# Mutating a nanobody against a Pseudomonas I78 family protein

Our target was a peptidase inhibitor I78 family protein from Pseudomonas.

The target sequence, possibly a single domain of the protein: MDRLTDEQVIDDFQHIIGQKYSQAILHEVQQESGRPVRAGHYGTTDYCPERINLEMDDQDAITGITFG

The starting nanobody, numbered sequentially along the chain: EVQLQESGGGLVQAGGSLRLSCAASGSTSGILLTGWYRQAPGKQREVVAVITSRGKTAYVDSVKGRFTISRDNAKNTVYLQMNSLKPEDTAVYYCNVREGYSYGYQEWGKGTLVTVSS

Computed backbone of the complex, before any changes:
Amino acid sequence: MDRLTDEQVIDDFQHIIGQKYSQAILHEVQQESGRPVRAGHYGTTDYCPERINLEMDDQDAITGITFG
Amino acid sequence: EVQLQESGGGLVQAGGSLRLSCAASGSTSGILLTGWYRQAPGKQREVVAVITSRGKTAYVDSVKGRFTISRDNAKNTVYLQMNSLKPEDTAVYYCNVREGYSYGYQEWGKGTLVTVSS
Repeated sequence: MDRLTDEQVIDDFQHIIGQKYSQAILHEVQQESGRPVRAGHYGTTDYCPERINLEMDDQDAITGITFG
Repeated sequence: EVQLQESGGGLVQAGGSLRLSCAASGSTSGILLTGWYRQAPGKQREVVAVITSRGKTAYVDSVKGRFTISRDNAKNTVYLQMNSLKPEDTAVYYCNVREGYSYGYQEWGKGTLVTVSS
């Protein structure tokens, strides 16, 4: 199965922005995109171009989607 | 580089309307997601609404049915139409853009204050 591009991920999953994070959301994005997904606040030194990062605020609301 | 300029904030009575504008300039072709965020005094910055490069939108539940995000591609400008404003909407509103290809590159505007009086 083909993995989704960054643009396709943004387009297919923008609806999760504003929702409260859950493991179900993480697994859905991973399953449908074919890409690894990380959630939370990150300031790590590693870079993984295939990884989808779900950004969250202190209320566990998803605030954005980034890559790397 | 992308530069963002917000405008349209101000003081309005509850039930009123405002339209915020976010004009983008510079290297805008790589933008995949544009959004409005807000920060009320003593609170964390929260998402309000986003629009993708293909025009799909999403809203936080508290503003659905009241706020509308839209884009004018000819002006490189994204708008937030805010109707039926409530005192709880009082915040500094920020525009944000994100690219998909550059280490999660994003850029923030300086913010525009919206005050809703009861």

Every structure you will meet, and every gain, loss or tie in binding, was estimated by computation rather than measured.

## Round 1: Y103M/Q106H

We began in the binder's CDR3 loop with Y103M/Q106H. Tyr103 rested against the target's Tyr47, while Gln106 only grazed its Glu55.

The predicted verdict was an equivalent binder, so the starting design stayed. Neither new residue held a lasting contact with the target. Giving up the aromatic pairing at no apparent cost suggested that it had contributed little.

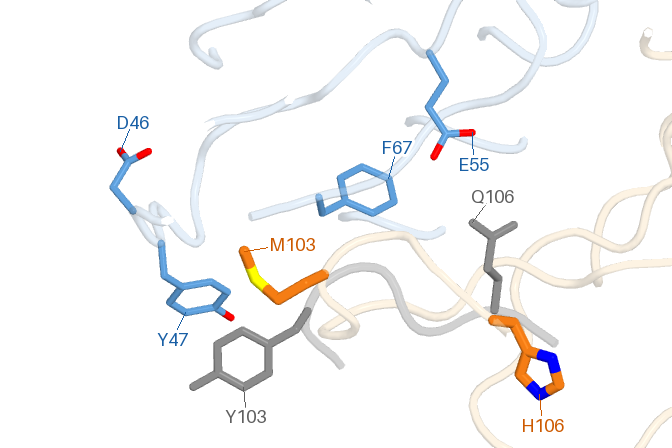
Y103M/Q106H near the target's Asp46, Tyr47, Glu55 and Phe67, with old side chains in gray, new ones in orange and target residues in blue. In every panel, a dashed line is a polar contact in that particular model; only those that persist from model to model count as bonds in the text.

## Round 2: T57L

Next came T57L, in CDR2, where the backbone of Thr57 formed a hydrogen bond with the target's Gln14.

This variant was predicted to bind less tightly than the best design so far, and we left it behind. No reliable bound arrangement emerged. Leucine can make the same backbone bond, so the contacts did not explain the decline.

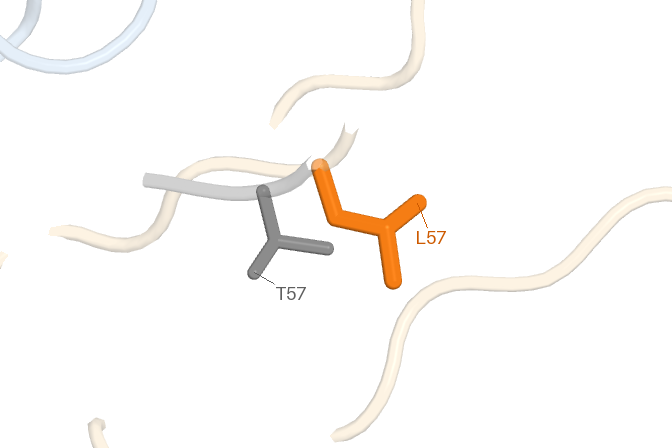
T57L, with no target residue near enough to be drawn.

## Round 3: T52P/Y103R

Now consider T52P/Y103R. In CDR2, Thr52 lay against the target's Ile10 and Gln14 and hydrogen-bonded to its Asp11. The binder's Tyr103 still touched the target's Tyr47.

In silico, affinity declined relative to the best design so far. The variant could not be placed on the target with confidence and was dropped. Proline removes a hydroxyl and constrains the backbone, which may have disturbed CDR2, but arginine could have shared the blame.

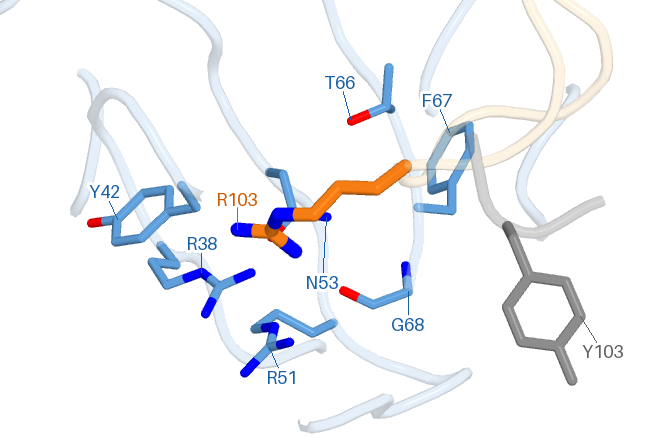
Y103R, laid onto the earlier design's pose, near target residues including Arg38, Tyr42, Arg51 and Phe67.

## Round 4: R54V/Y101K

The mutations here were R54V/Y101K. Arg54, in CDR2, formed salt bridges with the target's Glu7 and Asp11 and leaned on the latter. Tyr101, in CDR3, had no regular partner.

Carrying this pair, the binder improved in predicted binding and became the best design so far. Yet Val54 merely brushed Asp11, Lys101 made no persistent contact, and the binder's Lys56 stopped packing against Asp11.

So the contacts offered no explanation, and we could credit neither mutation alone. Notice, though, that those salt bridges proved dispensable here. Exposed charge pairs often yield little, because water already satisfies both partners.

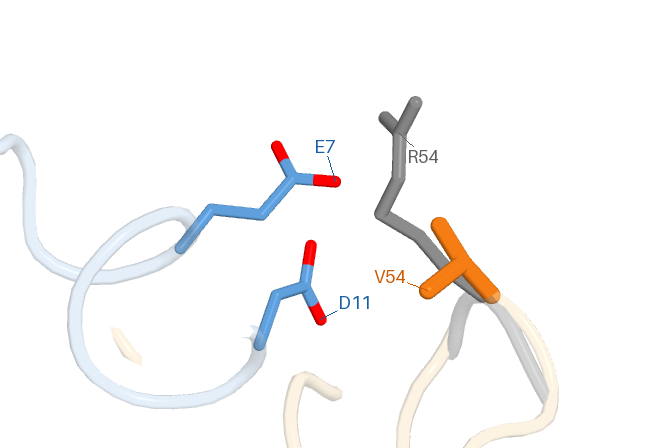
R54V beside the target's Glu7 and Asp11.

## Round 5: L33Y

We moved to CDR1 with L33Y. Leu33 sat against two hydrophobic target residues, Ile10 on a helix and Ile17 in a loop.

The computed verdict was an improved binder, and we carried Tyr33 forward with Val54 and Lys101. Tyrosine kept both isoleucine contacts and added a hydrogen bond to the backbone of the target's Ile65. It probably suited the site because its ring could cover a greasy patch while its hydroxyl reached a strand.

Other contacts shifted too. The binder's Leu32 traded the target's Asp6 for Phe67, and the binder's Gly104 lost a backbone hydrogen bond with Phe67.

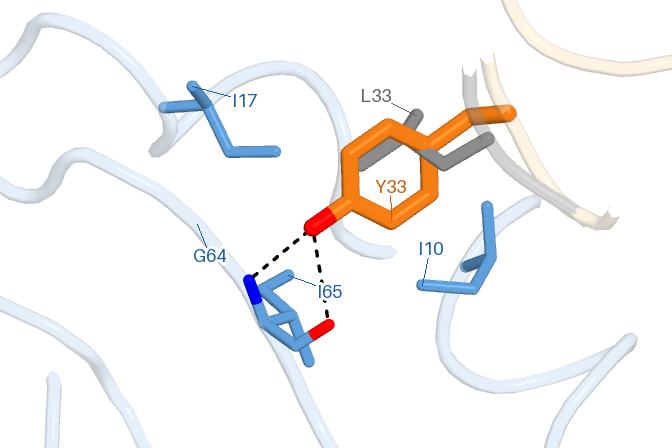
L33Y among the target's Ile10, Ile17, Gly64 and Ile65.

## Round 6: Y33Q/K101Y

Then came Y33Q/K101Y. Tyr33 held the contacts we just met, and Lys101, in the updated complex, formed a salt bridge with the target's Asp6.

The variant was predicted to bind far less tightly than the best design so far. It found no convincing pose, and we discarded it. An aromatic ring and a positive charge had left the interface together, so this round could not separate their effects.

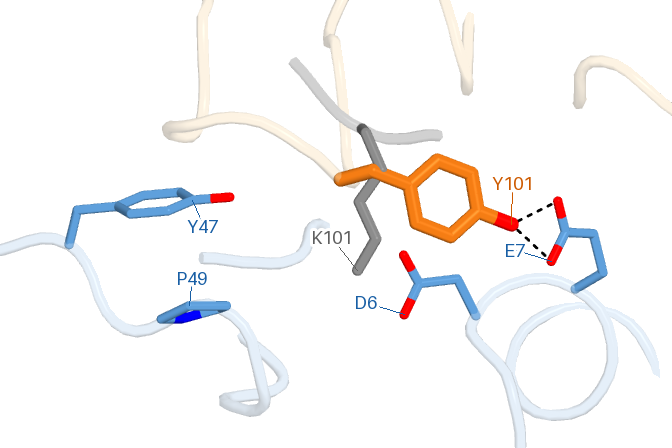
K101Y near the target's Asp6, Glu7, Tyr47 and Pro49.

## Round 7: Y33T/T52Y

With Y33T/T52Y, two neighbors of the target's Ile10 changed. Tyr33 also reached the target's Ile17 and Ile65, while Thr52 also touched its Gln14.

In silico, affinity fell steeply against the best design so far, and neither mutation was kept. The binding geometry was left uncertain. Threonine may have been too short to cover the isoleucines, and tyrosine too large to fit beside the helix, but neither was tested alone.

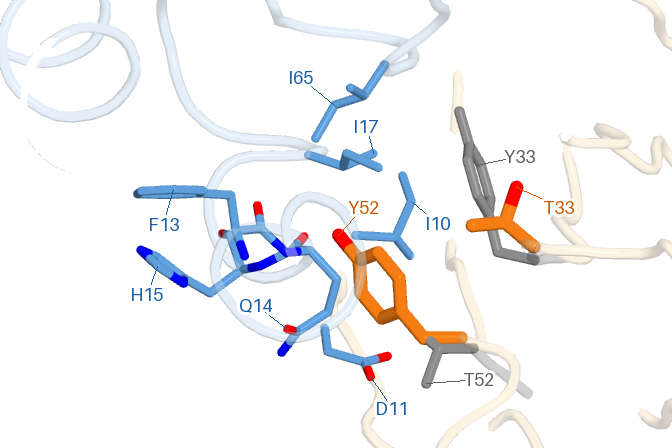
T52Y and Y33T, laid onto the earlier design's pose, near target residues including Ile10, Gln14, Ile17 and Ile65.

## Round 8: T57Y/R98Y

Take T57Y/R98Y next. Thr57 made its backbone hydrogen bond to the target's Gln14, and Arg98, in CDR3, paired with the target's Glu55.

Carrying these, the binder was about unchanged in predicted binding, so the best design so far stood. Tyr57 hardly met Gln14. Tyr98 gave up the salt bridge but lay against the target's Thr66 and Phe67, hydrogen-bonding to the Phe67 backbone. The binder's Tyr33 also shifted its packing from Ile17 to Ile65. Gains along the target strand may have offset the losses.

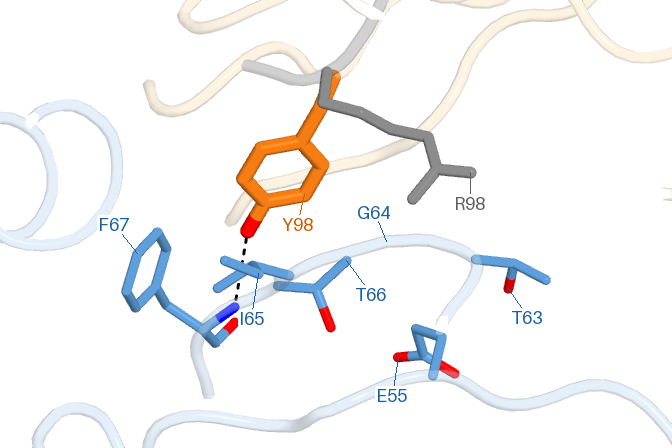
R98Y beside the target's Glu55 and its strand from Thr63 to Phe67.

## Round 9: L32A/Y33F

Back in CDR1, we had L32A/Y33F. Leu32 touched the target's Glu7, Ile10 and Phe67, and Tyr33 linked its two isoleucines to the Ile65 backbone.

The predicted verdict was a severely impaired binder, without a dependable docked structure, and we set it aside. Alanine removed hydrophobic bulk and phenylalanine removed a hydroxyl. Remember that the starting Leu33 had no hydroxyl either, so shrinking Leu32 may well have contributed, although the pair left that unresolved.

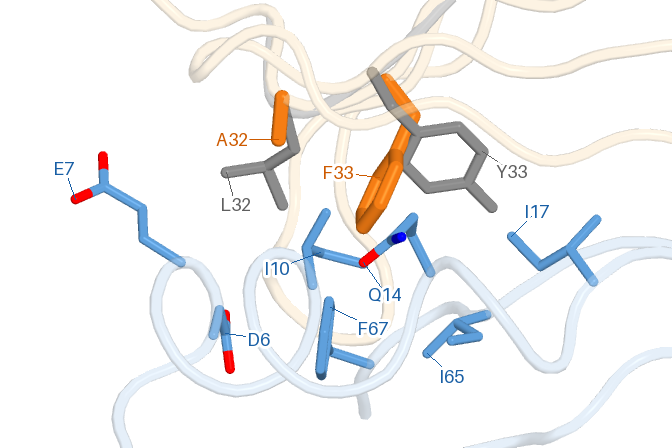
Y33F and L32A, laid onto the earlier design's pose, near target residues including Glu7, Ile10, Ile17, Ile65 and Phe67.

## Round 10: K56R

K56R exchanged one positive side chain for another in CDR2. Lys56 hydrogen-bonded to the backbone of the target's Asp11 and lay along its Gln14.

The variant was expected to bind less tightly than the best design so far, so lysine stayed. Arginine preserved both interactions and even added packing against Asp11, leaving the decline unexplained by contacts. Perhaps its broad, flat head fitted less comfortably than lysine's compact tip.

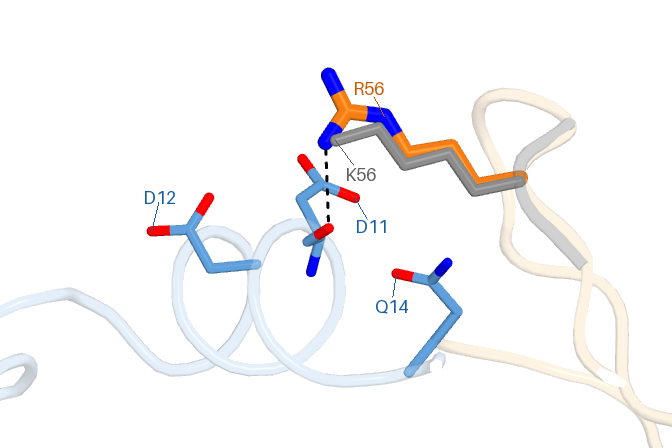
K56R beside the target's Asp11, Asp12 and Gln14.

## Round 11: G100K

We turned to G100K in CDR3, where Gly100 only skimmed the target's Asp6.

In silico, affinity was on par with the best design so far, and we retained glycine. Lys100 did reach the target's Glu7, packing against it and forming a salt bridge. The cost of shedding water and restraining a flexible side chain may have cancelled that attraction.

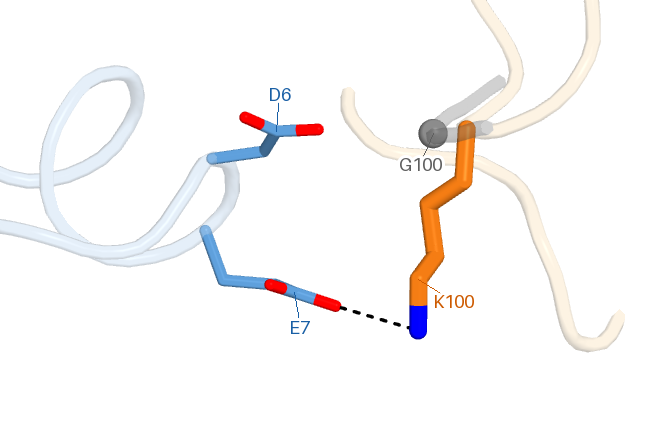
G100K near the target's Asp6 and Glu7.

## Round 12: K56N/Y59W

K56N/Y59W changed two CDR2 residues. Lys56 engaged the target's Asp11 backbone and Gln14, while Tyr59 was just within reach of its Ile17.

Carrying both, the binder was greatly impaired in predicted binding and was not taken further. Its position on the target could not be pinned down. Asparagine lacks lysine's reach and charge, though the bulky tryptophan could also have interfered.

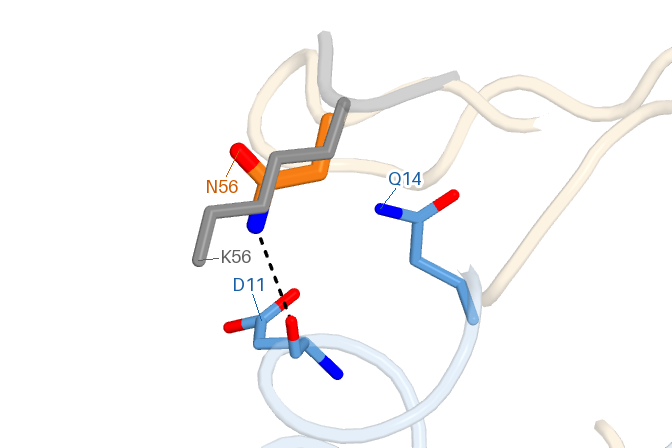
K56N beside the target's Asp11 and Gln14.

## Round 13: A58V

A58V added two methyl groups in CDR2, where Ala58 nestled against the target's Gln14 and His15.

The computed verdict was an impaired binder, and alanine remained. Valine kept both contacts and reached the target's Ile17, while the binder's Lys56 gained a salt bridge with Asp11. However, the binder's Thr57 lost its backbone bond to Gln14, and its framework Val47 came away from the target's Thr63. The extra bulk probably nudged the binder out of its close fit.

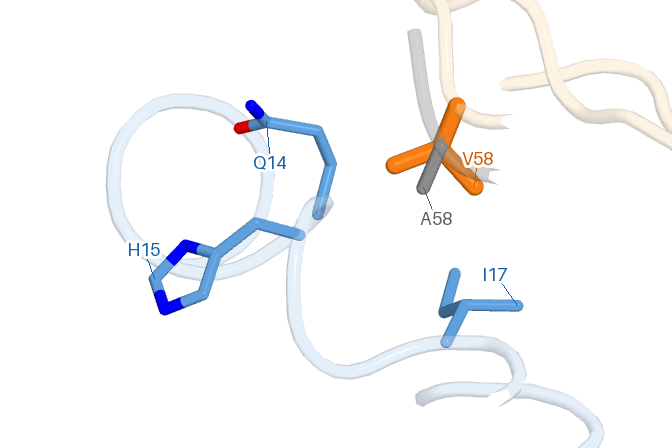
A58V against the target's Gln14, His15 and Ile17.

## Round 14: L32Y/T52Q

L32Y/T52Q enlarged two side chains facing the target's helix. Leu32 contacted its Glu7 and Ile10, along with Phe67 on a strand, and Thr52 contacted Ile10 and Gln14.

The variant was predicted to bind much less tightly than the best design so far. No trustworthy complex emerged, and we dropped it. Crowding around Ile10 was a plausible cause, but we could not assign it to either mutation.

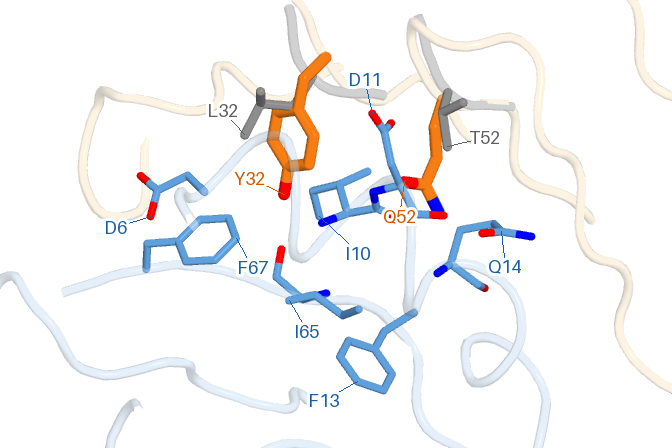
L32Y and T52Q, laid onto the earlier design's pose, near target residues including Ile10, Asp11, Gln14 and Phe67.

## Round 15: K56A

K56A trimmed to a methyl group the lysine that reached the target's Asp11 backbone and ran alongside its Gln14.

In silico, affinity dropped sharply relative to the best design so far, with no well-defined pose, so we kept Lys56. This single mutation showed that the side chain mattered in the model. Together with the arginine and asparagine variants, it suggested that this acidic helix suited something long, positive and slender.

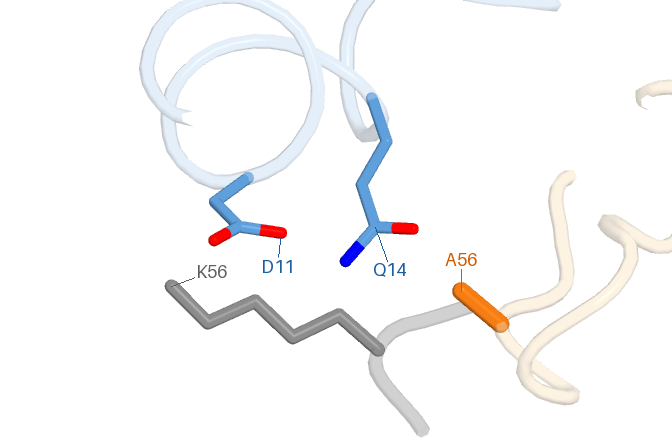
K56A beside the target's Asp11 and Gln14.

## Round 16: Y33Q

Y33Q, now on its own, replaced the tyrosine that covered the target's Ile10 and Ile17 and bonded to its Ile65 backbone.

Carrying it, the binder was heavily impaired in predicted binding, lacked a credible placement, and was discarded. So glutamine alone could account for a loss like that of round 6. It can form hydrogen bonds, but probably lacked the hydrophobic surface that both leucine and tyrosine offered the isoleucines.

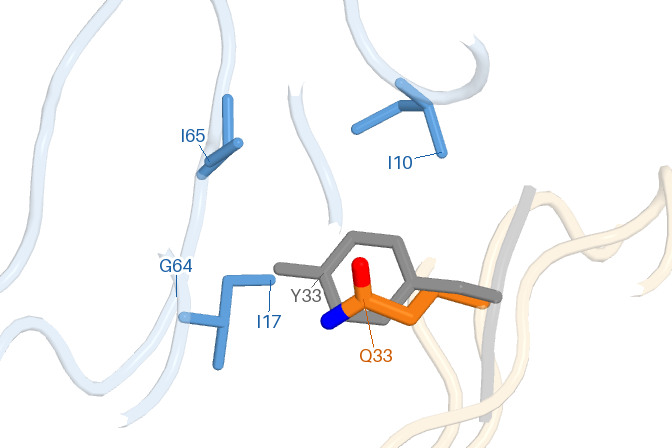
Y33Q, laid onto the earlier design's pose, near the target's Ile10, Ile17, Gly64 and Ile65.

## What the target wants from a binder

The best design overall carried L33Y/R54V/Y101K. It was predicted to bind far better than the start, although confidence in its modelled interface was only moderate.

Its sequence: EVQLQESGGGLVQAGGSLRLSCAASGSTSGILYTGWYRQAPGKQREVVAVITSVGKTAYVDSVKGRFTISRDNAKNTVYLQMNSLKPEDTAVYYCNVREGKSYGYQEWGKGTLVTVSS

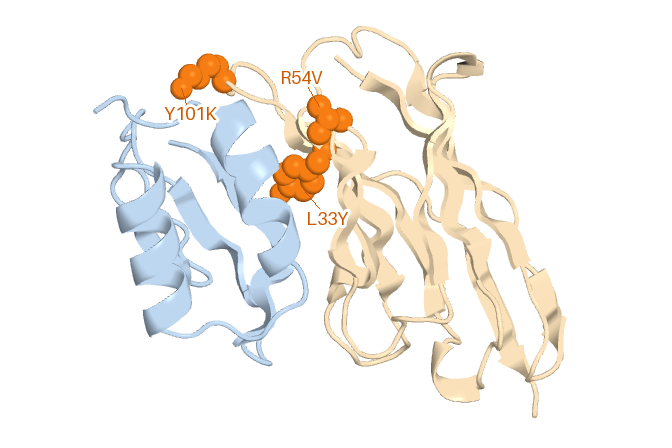
The whole final complex, with the target in pale blue, the binder in pale orange and the side chains that differ from the start as orange spheres.

So what should you take away? The predictions favored covering the target's Ile10, Ile17 and Phe67 with hydrophobic side chains. Tyrosine at binder position 33 did best, combining that cover with a hydrogen bond to the Ile65 backbone, and Leu32 stayed beside it. Along the target's Asp11, Gln14 and His15, they favored lysine at binder position 56, threonine at 57 and a small alanine at 58. Thr52 also stayed, though it was only ever changed in pairs.

The binder's framework supplied further contacts that were never varied: Tyr37 and Val47 at the target's Thr63, Gln44 at its Asp58, and Val47, with CDR2's Val50, at its Ile17. In CDR3, Lys101 paired with the target's Asp6 and Arg98 with its Glu55, though a variant carrying Tyr98 did about as well.

The predictions argued against glutamine at 33, even a conservative replacement of Lys56, leucine at 57 and added bulk at 58. Nor did they reliably reward extra salt bridges to this acidic surface. They favored a close hydrophobic fit, supported by well-placed hydrogen bonds to the target's backbone.